Interviewer: An aspartate sits on a helix of our target, an ADP-ribosyl cyclase from Eubacteriales, with its charge right beside a nonpolar patch. The target sequence is: MKVGDYSKMASYFDTSSPVDSAVFWSGNKEGAAVYANSVGGTIMEQTPGGQVFDNWRGLQGMYPEWDMGITPQKPIWTALSSQYAEGASGNVTYAVKEGYANPKSVWKTVEFPILKDLQDDGIVTNITTHVIKE

The starting nanobody is: EVQLVESGGGLVQPGGSLRLSCAASGFSSFAFSKIGWVRRAPGKGEELVAYIVPFFGLTDYADSVKGRFTISADISKNTAYLQMNSLRVEDTAVYYCAKGNPFRPPPFQHWGQGTLVTVSS

Modelled complex:
Amino acid sequence: MKVGDYSKMASYFDTSSPVDSAVFWSGNKEGAAVYANSVGGTIMEQTPGGQVFDNWRGLQGMYPEWDMGITPQKPIWTALSSQYAEGASGNVTYAVKEGYANPKSVWKTVEFPILKDLQDDGIVTNITTHVIKE
Amino acid sequence: EVQLVESGGGLVQPGGSLRLSCAASGFSSFAFSKIGWVRRAPGKGEELVAYIVPFFGLTDYADSVKGRFTISADISKNTAYLQMNSLRVEDTAVYYCAKGNPFRPPPFQHWGQGTLVTVSS
């Protein structure tokens, strides 16, 4: 299965978010989910499509053709992350664990470049950082 | 600002080949963008010839060019290419590079100035 096949697969799963609601995160998924809930937002893993992919073993059982002898979760999560970012609008939030630093994170390499370009196009109005201290 | 600069157009005989280039700049998400070639013949509407999402290598082609044209991208150079083989007179058009979001309408938000391809005996 080619890398492009994972992008096509991800498009079958709903990772859409309402305007002003998308939360991205690094370092602390559970803290980001709590934050998102408190502000009426969502993280990708709380979307209908993201919840399916959070249980990858169940997904492999449904789509055995995705087993290519590689680690399919990484290409799928890159595809889902780019799709989630591309679908965001309005004010968005990056919820990051205090002290987190990874220049190769999905946020740095995939999500933020997309969001910055959406901001330059006027689709994203603001990108806010929320630090998760606990 | 988004800039898309096409090159490689020109005059070619039927059955010949050309390679178009689209050098992209002014944005951060080239690898995850929909990069397309759209052509317009004089007095005719627009036709989406091909597109690519570079990181995924995801491509599609108009039926009229399948098997003859190949789209590709070099992420390190922020450049997309259209290899046009077995050219026909009906391929004569101005070819525009376009950039869009794979998941949002309209399909393309930014356009180049175009490069003219003339296929003539």

How do they meet?

Designer: That aspartate is D117, numbering each chain sequentially rather than by an antibody scheme. The binder's CDR1 loop hydrogen-bonds to it and covers target V110, P113 and I114. CDR2 lies near target S7, T78 and A79, while CDR3 reaches target E86 and D121. All structures and effects here are predictions from a structural model, plausible but untested by experiment.

Interviewer: What does S28Y+F103Y do in the first trial?

Designer: It is predicted to bind more tightly and becomes the parent, the design that subsequent trials build on and are compared with. In CDR1, Y28 keeps serine's contact with target P113 and backbone hydrogen bond to D117, and now rests against K116 and D117 too. In CDR3, Y103 touches target Q83 and E86 as phenylalanine does. The broader surface at 28 may explain the gain, but neither substitution is tested alone.

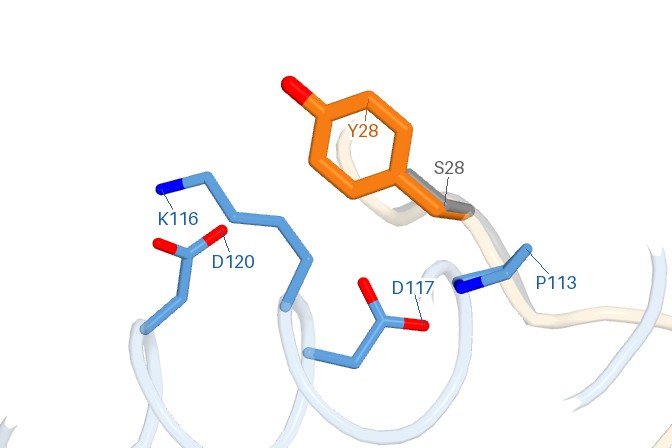
S28Y with target P113, K116, D117 and D120, showing the old side chain in gray, the new in orange and target residues in blue. The close-ups each come from a single predicted structure, whose polar contacts are dashed; the text counts only contacts that most of the models share.

Interviewer: And F27Y, next door?

Designer: The prediction is weaker binding. Either ring lies against target D117, while binder F56 loses contact with target T78. The contacts don't clearly explain the added hydroxyl's cost.

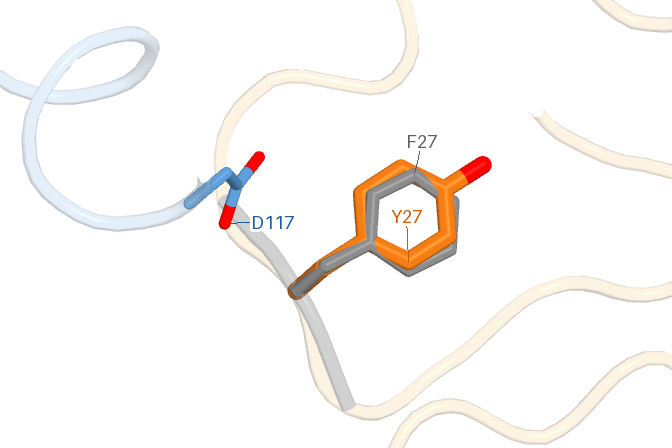
F27Y beside target D117.

Interviewer: How does S29R+F55L fare?

Designer: It is predicted to be very harmful, with no reliable bound arrangement. The parent's S29 nestles against target P113 and I114 and hydrogen-bonds to D117, while its F55 in CDR2 touches target T78. Arginine may be too large for serine's place, though leucine could contribute.

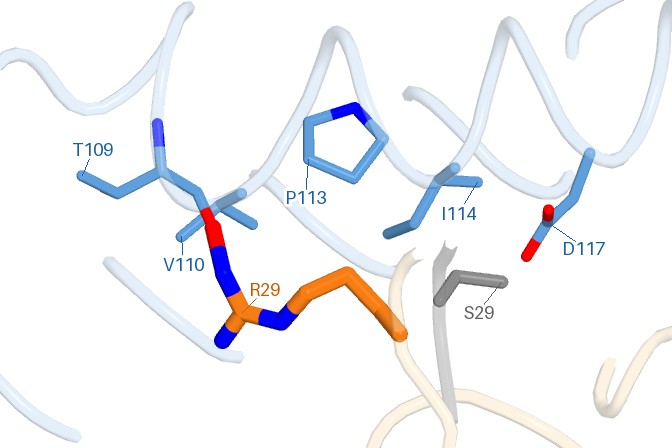
S29R among target T109, V110, P113, I114 and D117.

Interviewer: What about F27Y+L58Q?

Designer: This variant is predicted to bind more weakly. Binder Y27 still touches target D117, and position 58 in CDR2 trades contact with target K8 for a hydrogen bond to S7. Binder F56 gains target Y6 but loses V3 and its backbone bond to G4. F27Y is unfavorable alone, so glutamine's share is unclear.

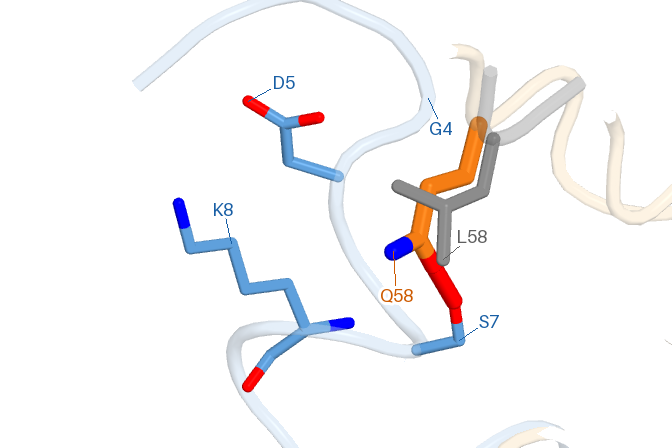
L58Q near target G4, D5, S7 and K8.

Interviewer: What happens with S29D+K99L?

Designer: Predicted binding is much weaker, and the model cannot place the binder with confidence. Aspartate at 29 would put a negative charge beside target D117, where serine donates a hydrogen bond, so repulsion is plausible. The other substitution removes a CDR3 lysine that only grazes target D121.

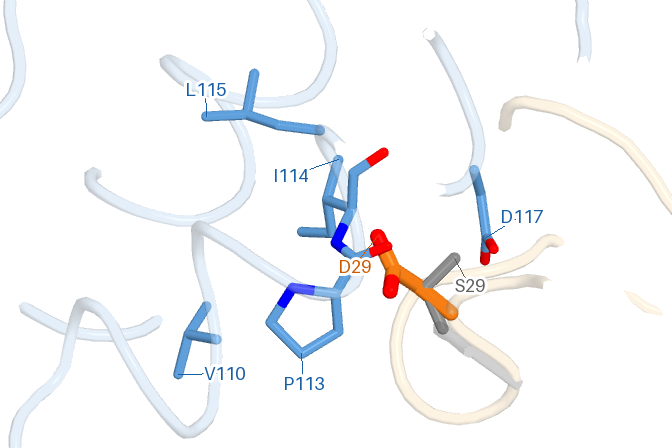
S29D laid onto the parent's pose, with target V110, P113, I114, L115 and D117.

Interviewer: And Y28V+N101A+H110Y?

Designer: Together they are predicted to be very harmful. Binder V28 keeps target P113 and the backbone bond to D117, but lacks the ring's packing against K116 and D117. In CDR3, A101 gives up asparagine's hydrogen bonds to target E86, whereas Y110 preserves histidine's bond to target D121. The two shortened side chains are the likelier causes.

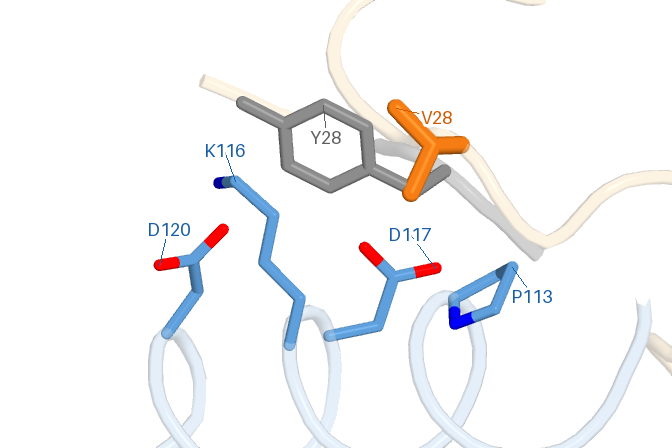
Y28V with target P113, K116, D117 and D120.

Interviewer: What does P102R do in CDR3?

Designer: It is predicted to be harmless but no improvement, so the parent stays. Proline's contact with target E86 gives way to hydrogen bonds with S7 and S82. Binder Y103 gains a bond to target Q83, while binder F27 leaves target D117. Extra hydrogen bonds need not help, since polar groups must shed water to form them.

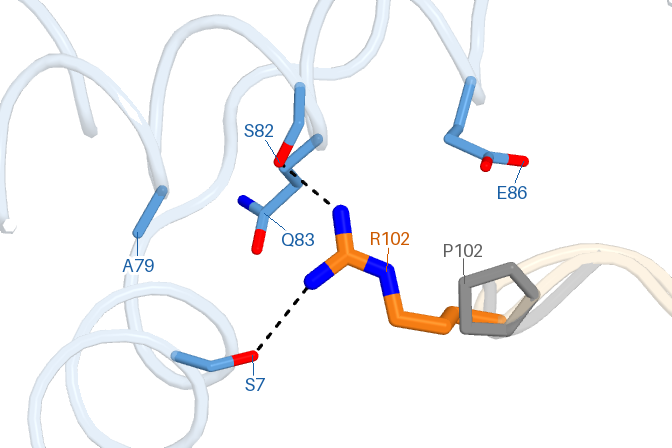
P102R with target S7, A79, S82, Q83 and E86.

Interviewer: How about Y28R+F32W?

Designer: The pair is predicted to bind far more weakly, with no dependable placement. The parent's F32, in CDR1, fits among target T78, S82, V110 and I114, where tryptophan may be too bulky. Losing the binder's Y28 ring, and putting a positive charge near target K116, could also matter.

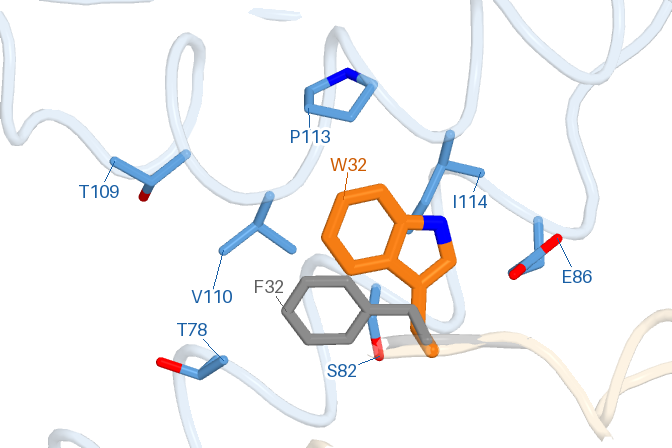
F32W laid onto the parent's pose, with target residues including T78, S82, V110 and I114.

Interviewer: And S29D+K99R?

Designer: Much weaker binding is predicted, and the complex is unresolved. This time binder position 99 keeps its positive charge, which strengthens the suspicion that aspartate is a poor replacement for the serine facing target D117.

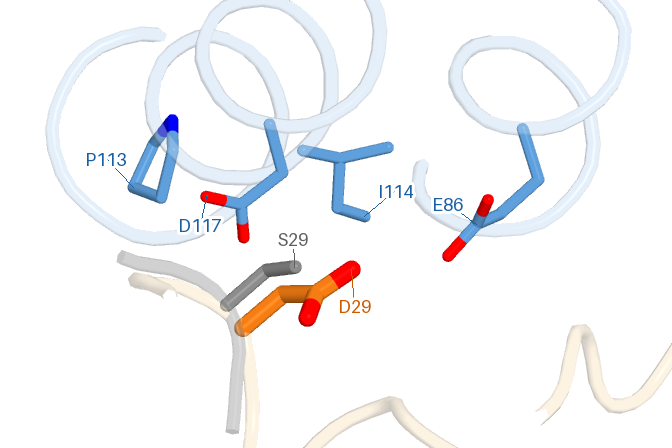
S29D near target E86, P113, I114 and D117.

Interviewer: What comes of S29K+F55S?

Designer: It is predicted to be very harmful, leaving no trustworthy contacts to read. Lysine could complement target D117 in charge, but may not fit where serine does. The binder also loses the ring at 55 that meets target T78.

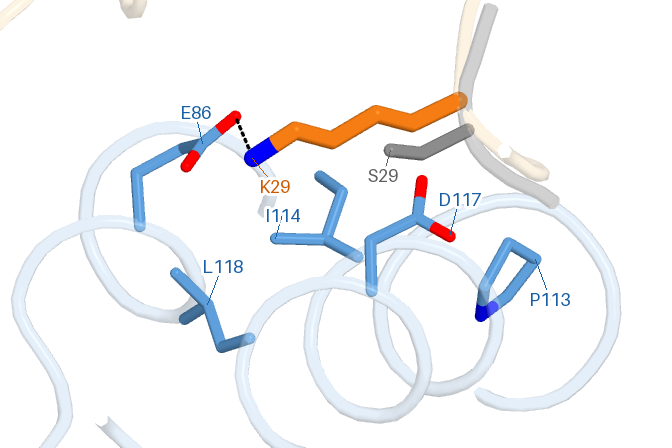
S29K near target E86, P113, I114, D117 and L118.

Interviewer: And S29K+R104Y?

Designer: This too is predicted to bind far more weakly, without a settled pose. It replaces both the serine facing target D117 and a CDR3 arginine that bonds to the backbone of target E86. Every variant replacing binder S29 fares similarly, suggesting a need for something small and uncharged, though each carries a second substitution.

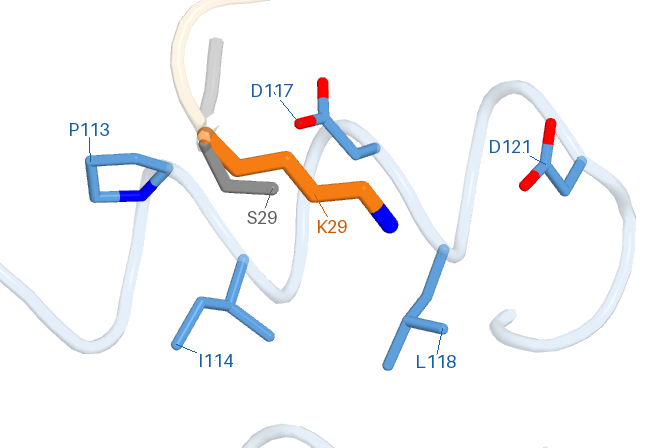
S29K laid onto the parent's pose, with target P113, I114, D117, L118 and D121.

Interviewer: What about P102Y?

Designer: That substitution is predicted to be helpful and joins the parent. Proline touches target E86 but has no backbone NH to donate, whereas Y102 hydrogen-bonds to that glutamate through its backbone. Binder Y103 gains contacts with target A10 and S82 and a bond to the S7 backbone, although binder N101 loses a bond to target E86. Since arginine also frees the backbone without a gain, the benefit may lie in how tyrosine reseats the loop.

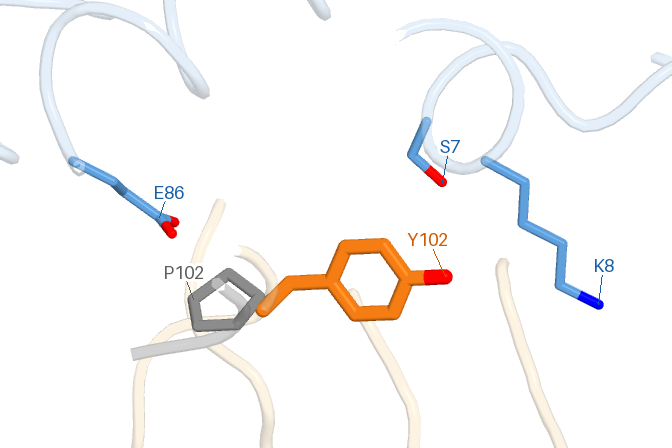
P102Y with target S7, K8 and E86.

Interviewer: How does F55A+F56L+N101Y compare?

Designer: It is predicted to bind more tightly, and all three carry forward. In CDR2, A55 gives up target T78 and only brushes V3. Binder L56 also loses target T78, but keeps A79 and bonds through its backbone to S7. Where binder N101 merely touches target E86, Y101 also reaches D117 and L118, hydrogen-bonding to their backbones and to D121. Binder K99 gains a salt bridge with target D117. Tyrosine's reach is an appealing explanation, but the trial doesn't isolate it.

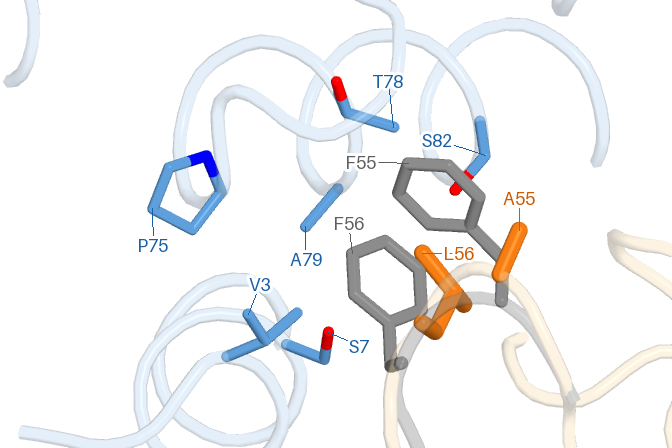
F55A+F56L with target V3, S7, P75, T78, A79 and S82.

Interviewer: What does F27Y+L58F+R104I do?

Designer: The combination is predicted to be harmful. Binder R104 bonds to the backbones of target E86 and A88 and touches I123, while isoleucine only rests against E86. Binder F58 loses target G4, binder Y27 keeps target D117, and the K99 salt bridge disappears. Losing arginine's hydrogen bonds probably costs something, but F27Y is already suspect.

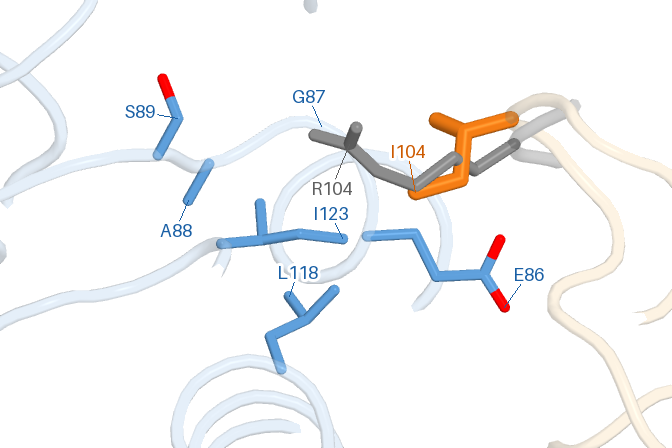
R104I with target E86, G87, A88, S89, L118 and I123.

Interviewer: And A55D+L56Y+L58H, all in CDR2?

Designer: Binding is predicted to weaken. Binder D55 finds no steady partner, and H58 keeps target G4 and K8 but loses S7. Binder Y56 exchanges leucine's backbone bond to target S7 for bonds to G4 and S82. Farther off, target D117 loses both binder F27 and the K99 salt bridge, which may outweigh the local gains.

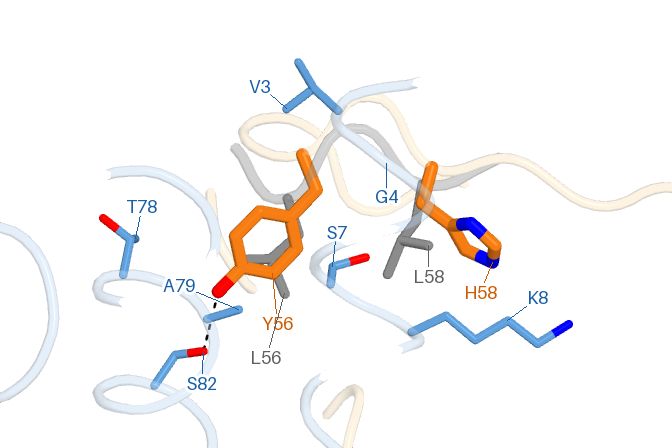
L56Y+L58H with target V3, G4, S7, K8, T78, A79 and S82.

Interviewer: What about L58Y alone?

Designer: It is predicted to bind more weakly. Leucine lies across target G4, S7 and K8, whereas tyrosine touches D5 instead. Despite some new packing elsewhere, the backbone bonds from binder L56 to target S7 and from binder R104 to target E86 are lost. Leucine's compact, branched shape may suit this helix surface better.

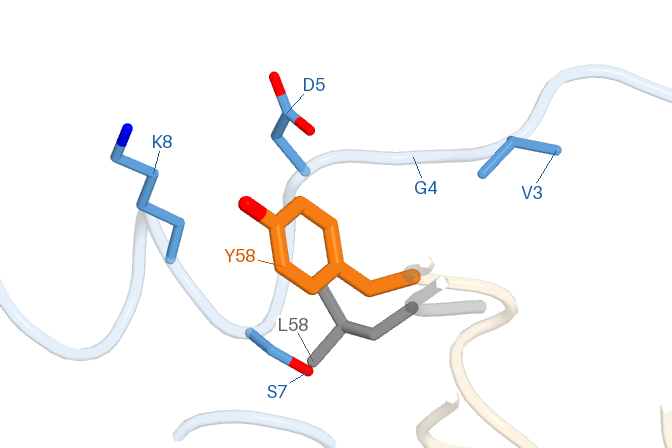
L58Y with target V3, G4, D5, S7 and K8.

Interviewer: Which design comes out best overall?

Designer: The one carrying S28Y+F55A+F56L+N101Y+P102Y+F103Y. It is predicted to bind far more tightly than the start, with a confidently modelled interface. Its sequence is: EVQLVESGGGLVQPGGSLRLSCAASGFYSFAFSKIGWVRRAPGKGEELVAYIVPALGLTDYADSVKGRFTISADISKNTAYLQMNSLRVEDTAVYYCAKGYYYRPPPFQHWGQGTLVTVSS

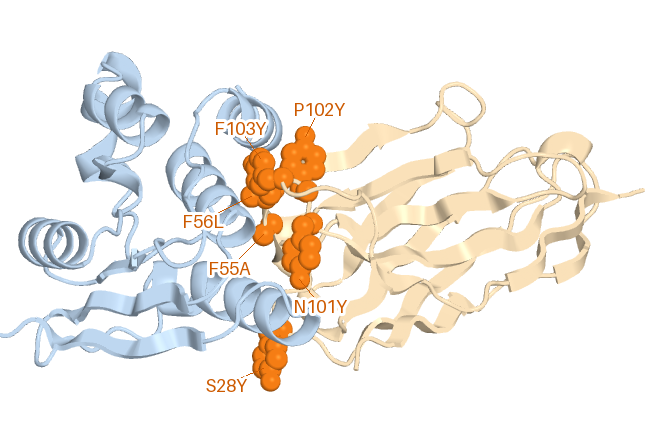
The whole final complex, with the target pale blue, the binder pale orange and side chains that differ from the start as orange spheres.

Interviewer: So what does this target want from a binder?

Designer: Around target D117, the predictions favor a close-fitting CDR1: a small hydrogen-bonding serine at 29, tyrosine at 28, and phenylalanine at 27 and 32. In CDR3 they favor tyrosines at 101 to 103 around target E86, with the first reaching across to D117, L118 and D121. Binder K99 and H110 provide partners for the target's acids, and binder R104 bonds to its backbone. CDR2 does best with nonpolar leucines at 56 and 58, and in that setting needs no ring at 55.

They argue against charged or long side chains at binder position 29, a hydroxyl on the ring at 27, and polar or aromatic replacements at 58. More tentatively, they disfavor enlarging 32 or removing the arginine at 104. Many of these preferences come from combined substitutions, so they describe residues that work together in the model.